# Antibody Fv substitutions against a Lachnospiraceae acyl carrier protein

Target, acyl carrier protein from Lachnospiraceae: MCNLEKYDEIFVDVFSIEEKNLNENIVRGAVKDWDSLGHVKLITTIEDVFNIMFDTEDILEFDSYDKGKEILKKYNITV

Starting Fv, numbered sequentially along each chain: VH: DVQLQESGPGLVKPSQSLSLTCSVTGYSEDSSGRINWIRQFPGNKLEWMGYIFFNIFTDYNPSLKNRVSITRDTSKNQFFLKLNSVTAEDTARYYCTRGGLAFNYWGQGTLVTVSA VL: DIVMTQSQKFMSTSVGDRVSITCKASQNVRFYVAWYQQKPGQSPKLLIYSADDRYTGVPDRFTGSGSGTDFTLTINNMKSEDLADYFCQQSSSNVKTFGAGTKLELK

Co-folded model of the target and the binder:
């Protein structure tokens, strides 16, 4: 599976949303299960799937599906 | 680099508790990873026992029927396994590991024999 | 629990061979599969994570493949140092489970 497919599956798994609905509207505050616990689960799952460790600033700024793609570029993960 | 080392008694009597320590050294300050306990039985079968994350989140293998607890001493970078009411079936090599989905760091393991 | 089945407990091989070790999950685990190598007297060593990503320092002759329920670890150009036990592991569920292992032996 390519990086984008793995990235998308993480959102599907953590937030129980359909892959076809993954777009710029997937933002914190608009996603039901994206509370503090959901955020920790999302971040740690991405770190484990791609074998990276986010800086604290990146964890705080990771507030949408699209922002997450941009942040991952810093870690040499293209999705 | 993160290094893990298990320590504790190698022999435990049935019905007593098994207590082990995992000492962690190296670059751990930026790690958000989980510390797990995994055991390997005679015959090589591996069993994940549970993890501790962020000093307060724990989850345990239900197969251990609430006999297990995992705790941490942050001041000494140490993690602890306690397994209550042991029997001979708890004889295994016990590992502490780091990782959430896959386990990328393993200690060398410590053999614990449960025998009268 | 999700059962990870490695149907071959032992596999006979020769240096230079292409070896494929299989692992079947009892339900869909997507790509949440890892592979480990364990040599006598040593701890397991991570080879593959996320079904098909090589861990740091793992030779490129080791490849992982599969998704869903069927997974394969392939060793191309088998070397004598590759004689070991190999385990698959799933992390799709909260309870992490391992296959029973496959031991590579010389013919």
């Amino acid at each position: 599976m390519c990086n984008l497919e793995k990235y998308d599956e993480i959102f599907v798994d953590v937030f129980s949303i359909e892959e076809k609905n993954l777009n710029e509207n997937i933002v914190r505050g608009a996603v039901k299960d994206w509370d503090s616990l959901g955020h920790v689960k999302l971040i740690t799952t991405i770190e484990d799937v791609f074998n990276i460790m986010f800086d604290t600033e990146d964890i705080l700024e990771f507030d949408s599906y699209d922002k997450g793609k941009e942040i991952l570029k810093k870690y040499n993960i293209t999705v | 680099d993160v290094q893990l080392q298990e320590s504790g008694p190698g022999l435990v009597k049935p019905s007593q508790s098994l207590s082990l320590t995992c000492s962690v050294t190296g670059y751990s300050e930026d790690s958000s990873g989980r510390i797990n306990w995994i055991r390997q039985f005679p015959g090589n079968k591996l069993e994940w026992m549970g993890y501790i994350f962020f000093n307060i989140f724990t989850d345990y293998n239900p197969s251990l029927k609430n006999r297990v607890s995992i705790t941490r001493d942050t001041s000494k970078n140490q993690f602890f396994l306690k397994l209550n009411s042991v029997t001979a079936e708890d004889t295994a090599r016990y590992y502490c590991t780091r990782g959430g989905l896959a386990f990328n760091y393993w200690g060398q393991g410590t053999l614990v024999t449960v025998s009268a | 629990d999700i059962v990870m089945t490695q149907s071959q407990k032992f596999m006979s091989t020769s240096v230079g061979d292409r070896v494929s070790i299989t692992c079947k999950a009892s339900q869909n685990v997507r790509f949440y599969v890892a592979w480990y190598q364990q040599k006598p007297g040593q701890s397991p060593k991570l080879l593959i994570y996320s079904a098909d990503d090589r861990y740091t320092g793992v030779p490129d002759r080791f490849t992982g493949s599969g998704s869903g329920t069927d997974f394969t670890l392939t060793i191309n150009n088998m070397k004598s140092e590759d004689l070991a036990d190999y385990f698959c592991q799933q992390s799709s569920s909260n309870v992490k489970t391992f296959g029973a292992g496959t031991k590579l032996e010389l013919k």

All structures and effects on binding described here come from computation, not experiment.

## 1. Heavy-chain R34T + light-chain S92R

Heavy-chain R34T + light-chain S92R underperforms the starting design in silico and is discarded. In CDR-H1, Thr34 only grazes target Thr44, as Arg34 did. In CDR-L3, Arg92 brushes target Asp13, whereas Ser92 had no stable contact. Heavy-chain Asp30 and Ser32 gain backbone hydrogen bonds to the target, so the contacts do not explain the decline.

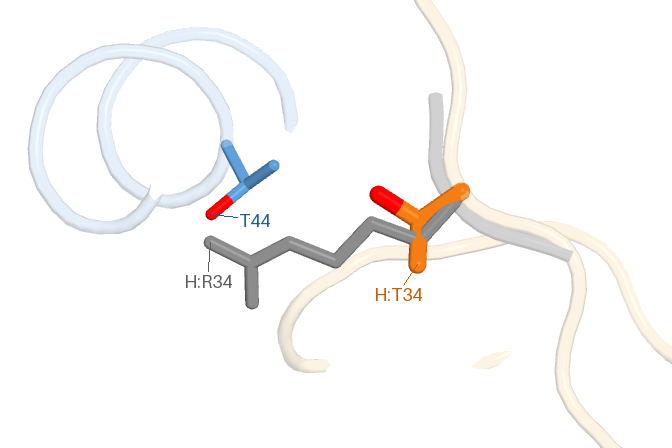
Heavy-chain R34T near target Thr44, with the old binder superposed on the new pose (old side chain gray, new orange, target residues blue). Here and below, any dashes link polar atoms that lie close in one sampled model; the text follows the consensus of the predictions, so the two can differ.

## 2. Light-chain F31Y + Y32M

With light-chain F31Y + Y32M, the modelled interface deteriorates sharply, and the parent is retained. In the parent's CDR-L1, Phe31 packs against target Met1, Lys6, Glu9 and Val49, while Tyr32 hydrogen-bonds to target Asp13. The mutant cannot be placed reliably. Methionine lacks tyrosine's hydroxyl, and a hydroxyl added at position 31 may fit poorly, but neither effect is isolated.

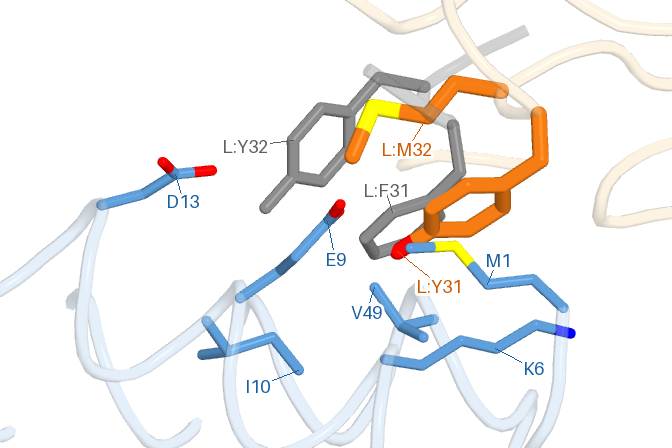
Light-chain F31Y + Y32M with target Met1, Lys6, Glu9, Asp13 and Val49.

## 3. Heavy-chain G100Y + L101F

Heavy-chain G100Y + L101F underperforms by a wide margin in silico and is dropped. In the parent's CDR-H3, Gly100 skims target Asp48 and Leu101 rests against it. The mutant has no dependable binding pose, perhaps because two aromatic rings crowd the loop against this target helix.

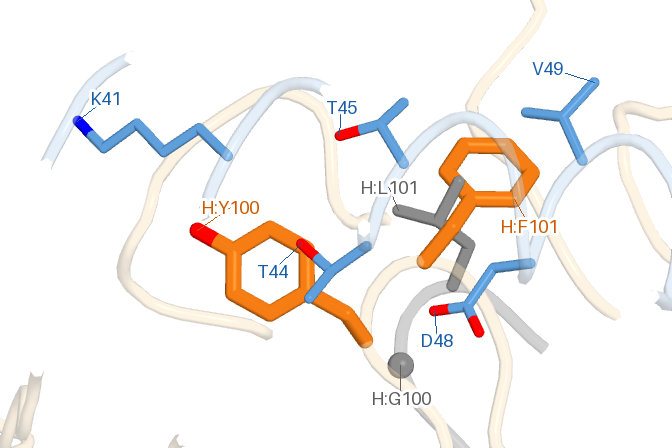
Heavy-chain G100Y + L101F near target Thr44, Thr45, Asp48 and Val49.

## 4. Light-chain R30K + S92R

The modelled interface improves with light-chain R30K + S92R, which becomes the parent. In CDR-L1, Lys30 keeps the salt bridges that Arg30 made to target Glu9 and Asp13 and also packs against both. Arg92 again only brushes target Asp13. Lysine's slimmer tip may settle better between the carboxylates, and the extra positive charge may suit this acidic patch, but the contributions cannot be separated.

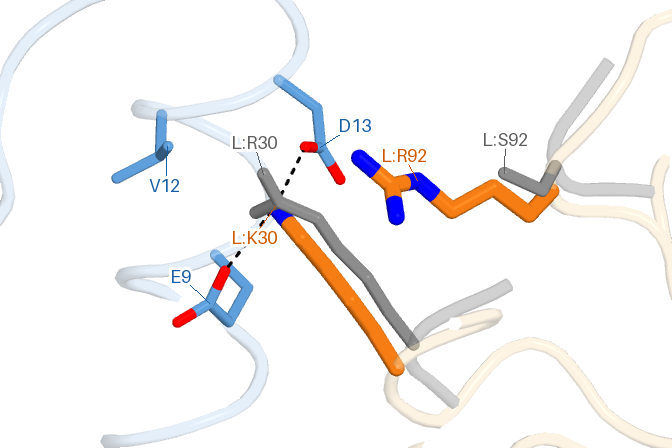
Light-chain R30K + S92R beside target Glu9, Val12 and Asp13.

## 5. Heavy-chain D30T + L101G

Heavy-chain D30T + L101G outperforms the parent in silico and is carried forward. In CDR-H1, Thr30 forms backbone hydrogen bonds with target Thr56, where Asp30 had no lasting contact. Gly101 replaces leucine's packing on target Asp48 with a backbone hydrogen bond.

The pose shifts: heavy-chain Ser32 pairs with the backbone of target Phe54, heavy-chain Arg34 engages target Thr44, and light-chain Ser50 releases target Lys6. Removing bulk and a negative charge may let the heavy chain approach this acidic surface more closely, although neither substitution is tested alone.

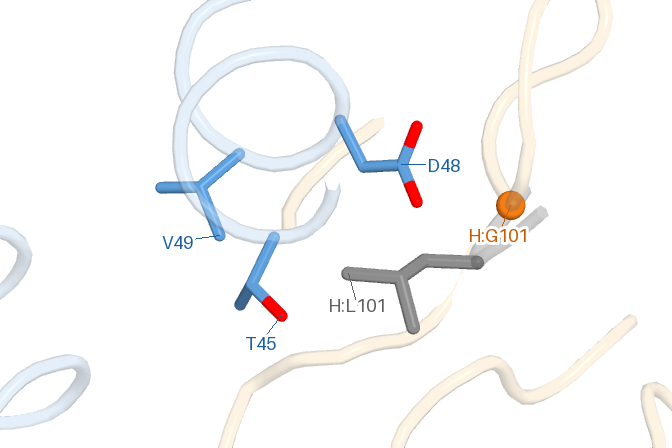
Heavy-chain L101G near target Thr45, Asp48 and Val49.

## 6. Heavy-chain Y27W

Heavy-chain Y27W leaves the modelled interface essentially unchanged and is not adopted. Neither aromatic residue at this CDR-H1 position makes persistent contact with the target, which probably explains the indifference.

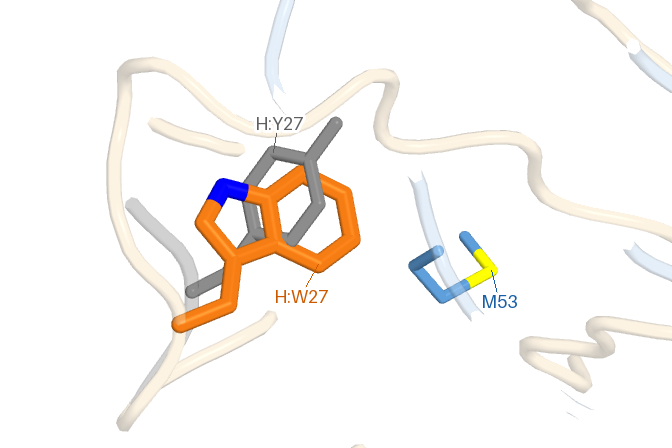
Heavy-chain Y27W and target Met53.

## 7. Light-chain K30R + Y55L

Light-chain K30R + Y55L makes the modelled interface deteriorate markedly, so the parent stands. Arg30 preserves the salt bridges to target Glu9 and Asp13. In CDR-L2, Leu55 hardly reaches target Asn51, against which Tyr55 packed. Losing the ring is a plausible cost, but the reversal of the earlier R30K substitution may also contribute.

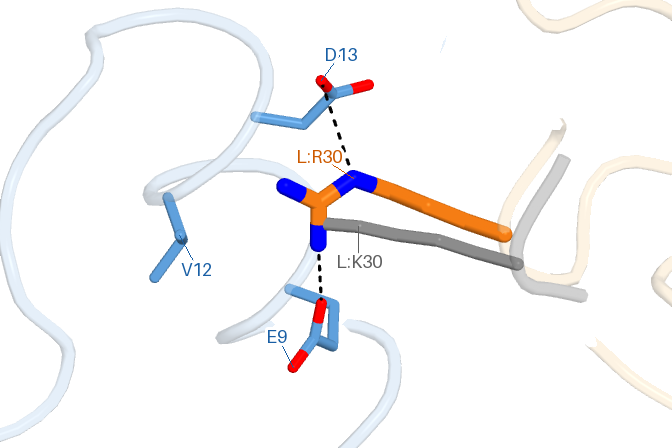
Light-chain K30R beside target Glu9, Val12 and Asp13.

## 8. Heavy-chain G101M + light-chain K30P

In silico, heavy-chain G101M + light-chain K30P underperforms heavily and is set aside. Met101 packs against target Asp48 but lacks glycine's backbone hydrogen bond to it. Pro30 loses the salt bridges to target Glu9 and Asp13, keeping only a glancing contact with Glu9. Both changes trade polar interactions for nonpolar side chains beside carboxylates, so either could be responsible.

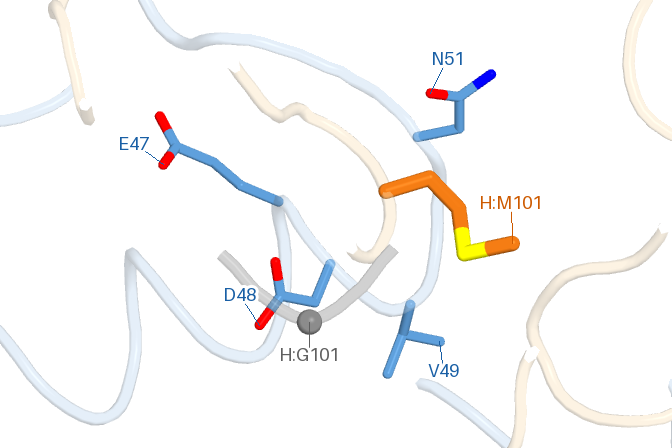
Heavy-chain G101M near target Glu47, Asp48, Val49 and Asn51, with the old binder superposed on the new pose.

## 9. Heavy-chain G101T + light-chain S50V

For heavy-chain G101T + light-chain S50V, the modelled interface deteriorates greatly, and the parent is kept. Thr101 retains the backbone hydrogen bond to target Asp48, adds one from its side chain, and packs against target Thr45 and Asp48. In CDR-L2, Val50 packs against target Val49 but cannot hydrogen-bond to its backbone as Ser50 did. Light-chain Phe31 and Tyr32 lose contact with target Val49, and light-chain Tyr49 with target Phe50. Either branched side chain may hold these rings away from the surface.

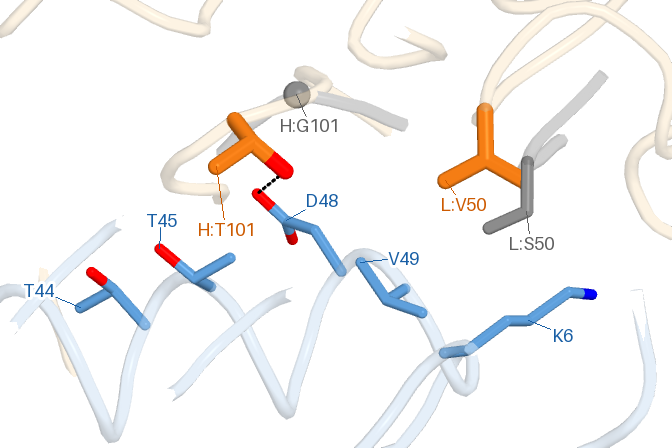
Heavy-chain G101T + light-chain S50V with target Lys6, Thr45, Asp48 and Val49.

## 10. Heavy-chain G100P

Heavy-chain G100P improves the modelled interface and becomes the parent. Pro100 gives up glycine's backbone hydrogen bond to target Asp48 and packs against target Asn51 and Ile52. Heavy-chain Gly101 now pairs with the backbone of target Ile52, and heavy-chain Ala102 bonds to target Asp48, while heavy-chain Asn104 loses its bond to target Asn51. Proline probably stiffens CDR-H3 in a shape that complements this target loop.

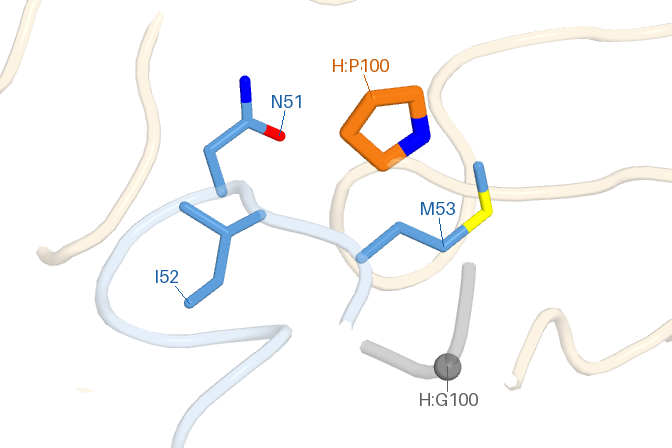
Heavy-chain G100P near target Asn51, Ile52 and Met53, with the old binder superposed on the new pose.

## 11. Light-chain K30I

The light-chain K30I mutant underperforms severely in silico and is rejected. Ile30 still packs against target Glu9 and Asp13, but both salt bridges disappear. Heavy-chain Gly101 also loses its backbone pairing with target Ile52. This single substitution suggests that the acidic pair needs a positive charge and that packing alone is insufficient.

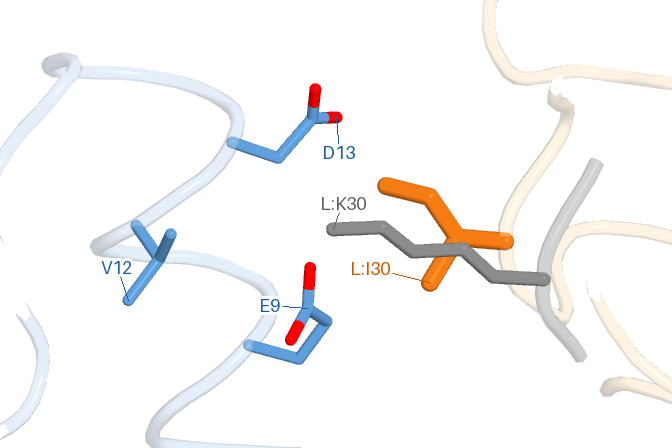
Light-chain K30I beside target Glu9, Val12 and Asp13.

## 12. Heavy-chain S32R + light-chain F31E

A large deterioration of the modelled interface follows heavy-chain S32R + light-chain F31E, leaving the parent in place. Ser32 hydrogen-bonded to target Glu47 and the Phe54 backbone, whereas Arg32 merely grazes target Thr56. Glu31 forms a salt bridge with target Lys6 but forfeits phenylalanine's packing on target Met1, Glu9 and Val49. The pose shifts, and the new ion pair apparently cannot offset the losses on both chains.

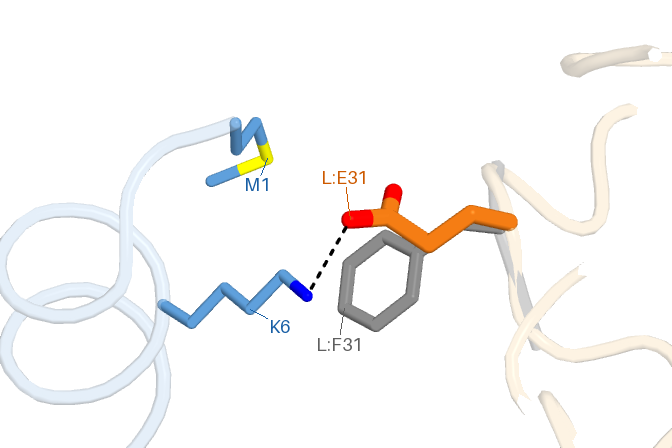
Light-chain F31E near target Met1 and Lys6, with the old binder superposed on the new pose.

## 13. Heavy-chain F53L + P100G

Heavy-chain F53L + P100G strongly underperforms in silico and is not retained. In CDR-H2, the smaller Leu53 scarcely reaches target Val40 and Thr44, which Phe53 covered. Gly100 returns to bonding with target Asp48, abandoning proline's packing on target Asn51 and Ile52. Since proline helped on its own, its removal probably accounts for part of the loss.

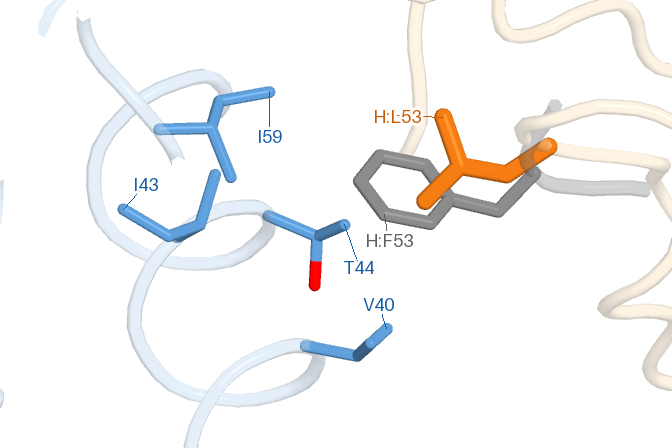
Heavy-chain F53L with target Val40, Ile43, Thr44 and Ile59.

## 14. Light-chain S50F + R92H

With light-chain S50F + R92H, the modelled interface deteriorates substantially, and the parent remains. Phe50 packs against target Lys6 and Val49 but lacks serine's hydrogen bond to the Val49 backbone. His92 makes no stable contact, whereas Arg92 forms a salt bridge with target Asp13 in this parent. Heavy-chain CDR-H3 also loses contact with target Ile52. Added bulk and lost polar interactions may both matter.

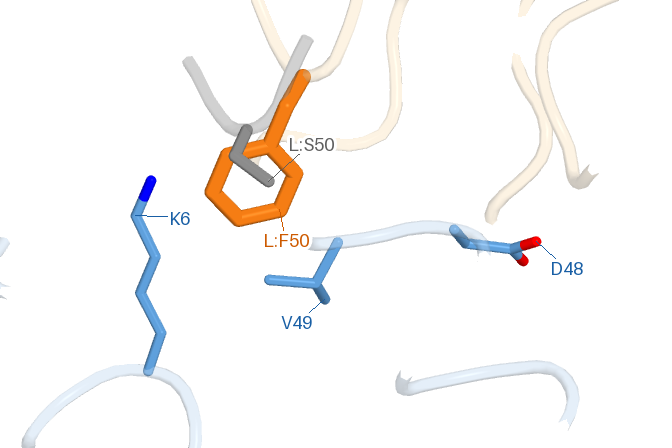
Light-chain S50F near target Lys6, Asp48 and Val49.

## 15. Heavy-chain G33Y + light-chain Y32R

Heavy-chain G33Y + light-chain Y32R performs on a par with the parent in silico and is not adopted. Gly33, in CDR-H1, only skimmed target Met53. Tyr33 packs against target Glu47, Met53 and Ile59 and hydrogen-bonds to Glu47 and the Phe54 backbone. Arg32 keeps contact with target Val49 but loses tyrosine's hydrogen bond and packing with target Asp13. A heavy-chain gain may be cancelling a light-chain loss.

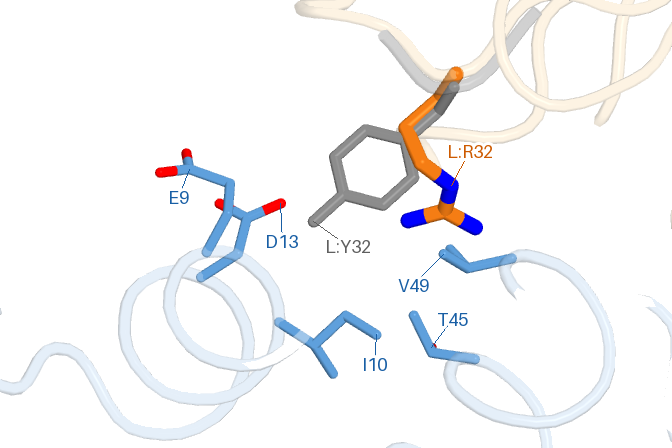
Light-chain Y32R with target Glu9, Asp13, Thr45 and Val49.

## Final design and target preferences

The best design is mutant 10, which far outperforms the starting Fv in silico and has a confidently predicted interface. It carries heavy-chain D30T + G100P + L101G and light-chain R30K + S92R.

Final sequence: VH: DVQLQESGPGLVKPSQSLSLTCSVTGYSETSSGRINWIRQFPGNKLEWMGYIFFNIFTDYNPSLKNRVSITRDTSKNQFFLKLNSVTAEDTARYYCTRGPGAFNYWGQGTLVTVSA VL: DIVMTQSQKFMSTSVGDRVSITCKASQNVKFYVAWYQQKPGQSPKLLIYSADDRYTGVPDRFTGSGSGTDFTLTINNMKSEDLADYFCQQSRSNVKTFGAGTKLELK

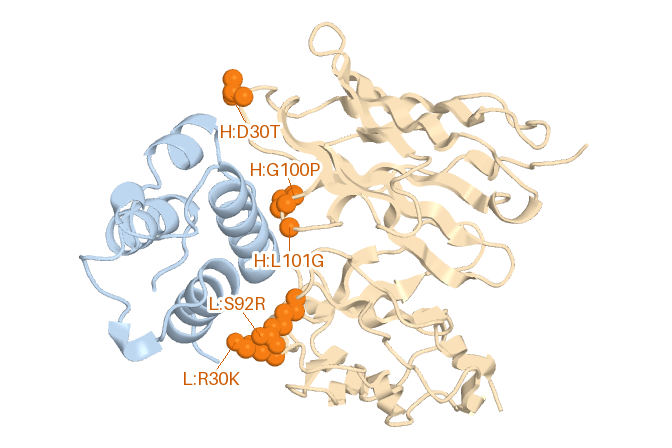
The final complex, with the target pale blue, the binder pale orange and side chains that differ from the start as orange spheres.

The predictions favor positive charge facing target Glu9 and Asp13, supplied by light-chain Lys30 and Arg92. Heavy-chain Arg34 similarly pairs with target Glu47 and Asp48, and light-chain Asp53 with target Lys6. Along target residues 48–56, they favor compact residues and backbone hydrogen bonds: heavy-chain Thr30, Ser32, Pro100, Gly101 and Ala102, and light-chain Ser50.

Aromatic rings supply much of the modelled packing. Light-chain Phe31, Tyr32, Tyr49 and Tyr55 cover the surface around target Val49 and Asn51, while heavy-chain Phe53, Phe54 and Phe57 cover target Leu37, Val40, Thr44, Thr56 and Ile59.

The clearest change to avoid is loss of the charge at light-chain position 30. The predictions also disfavor enlarging heavy-chain Ser32, heavy-chain Gly101 or light-chain Ser50, and replacing light-chain Phe31, light-chain Tyr55 or heavy-chain Phe53, although that evidence comes only from paired substitutions.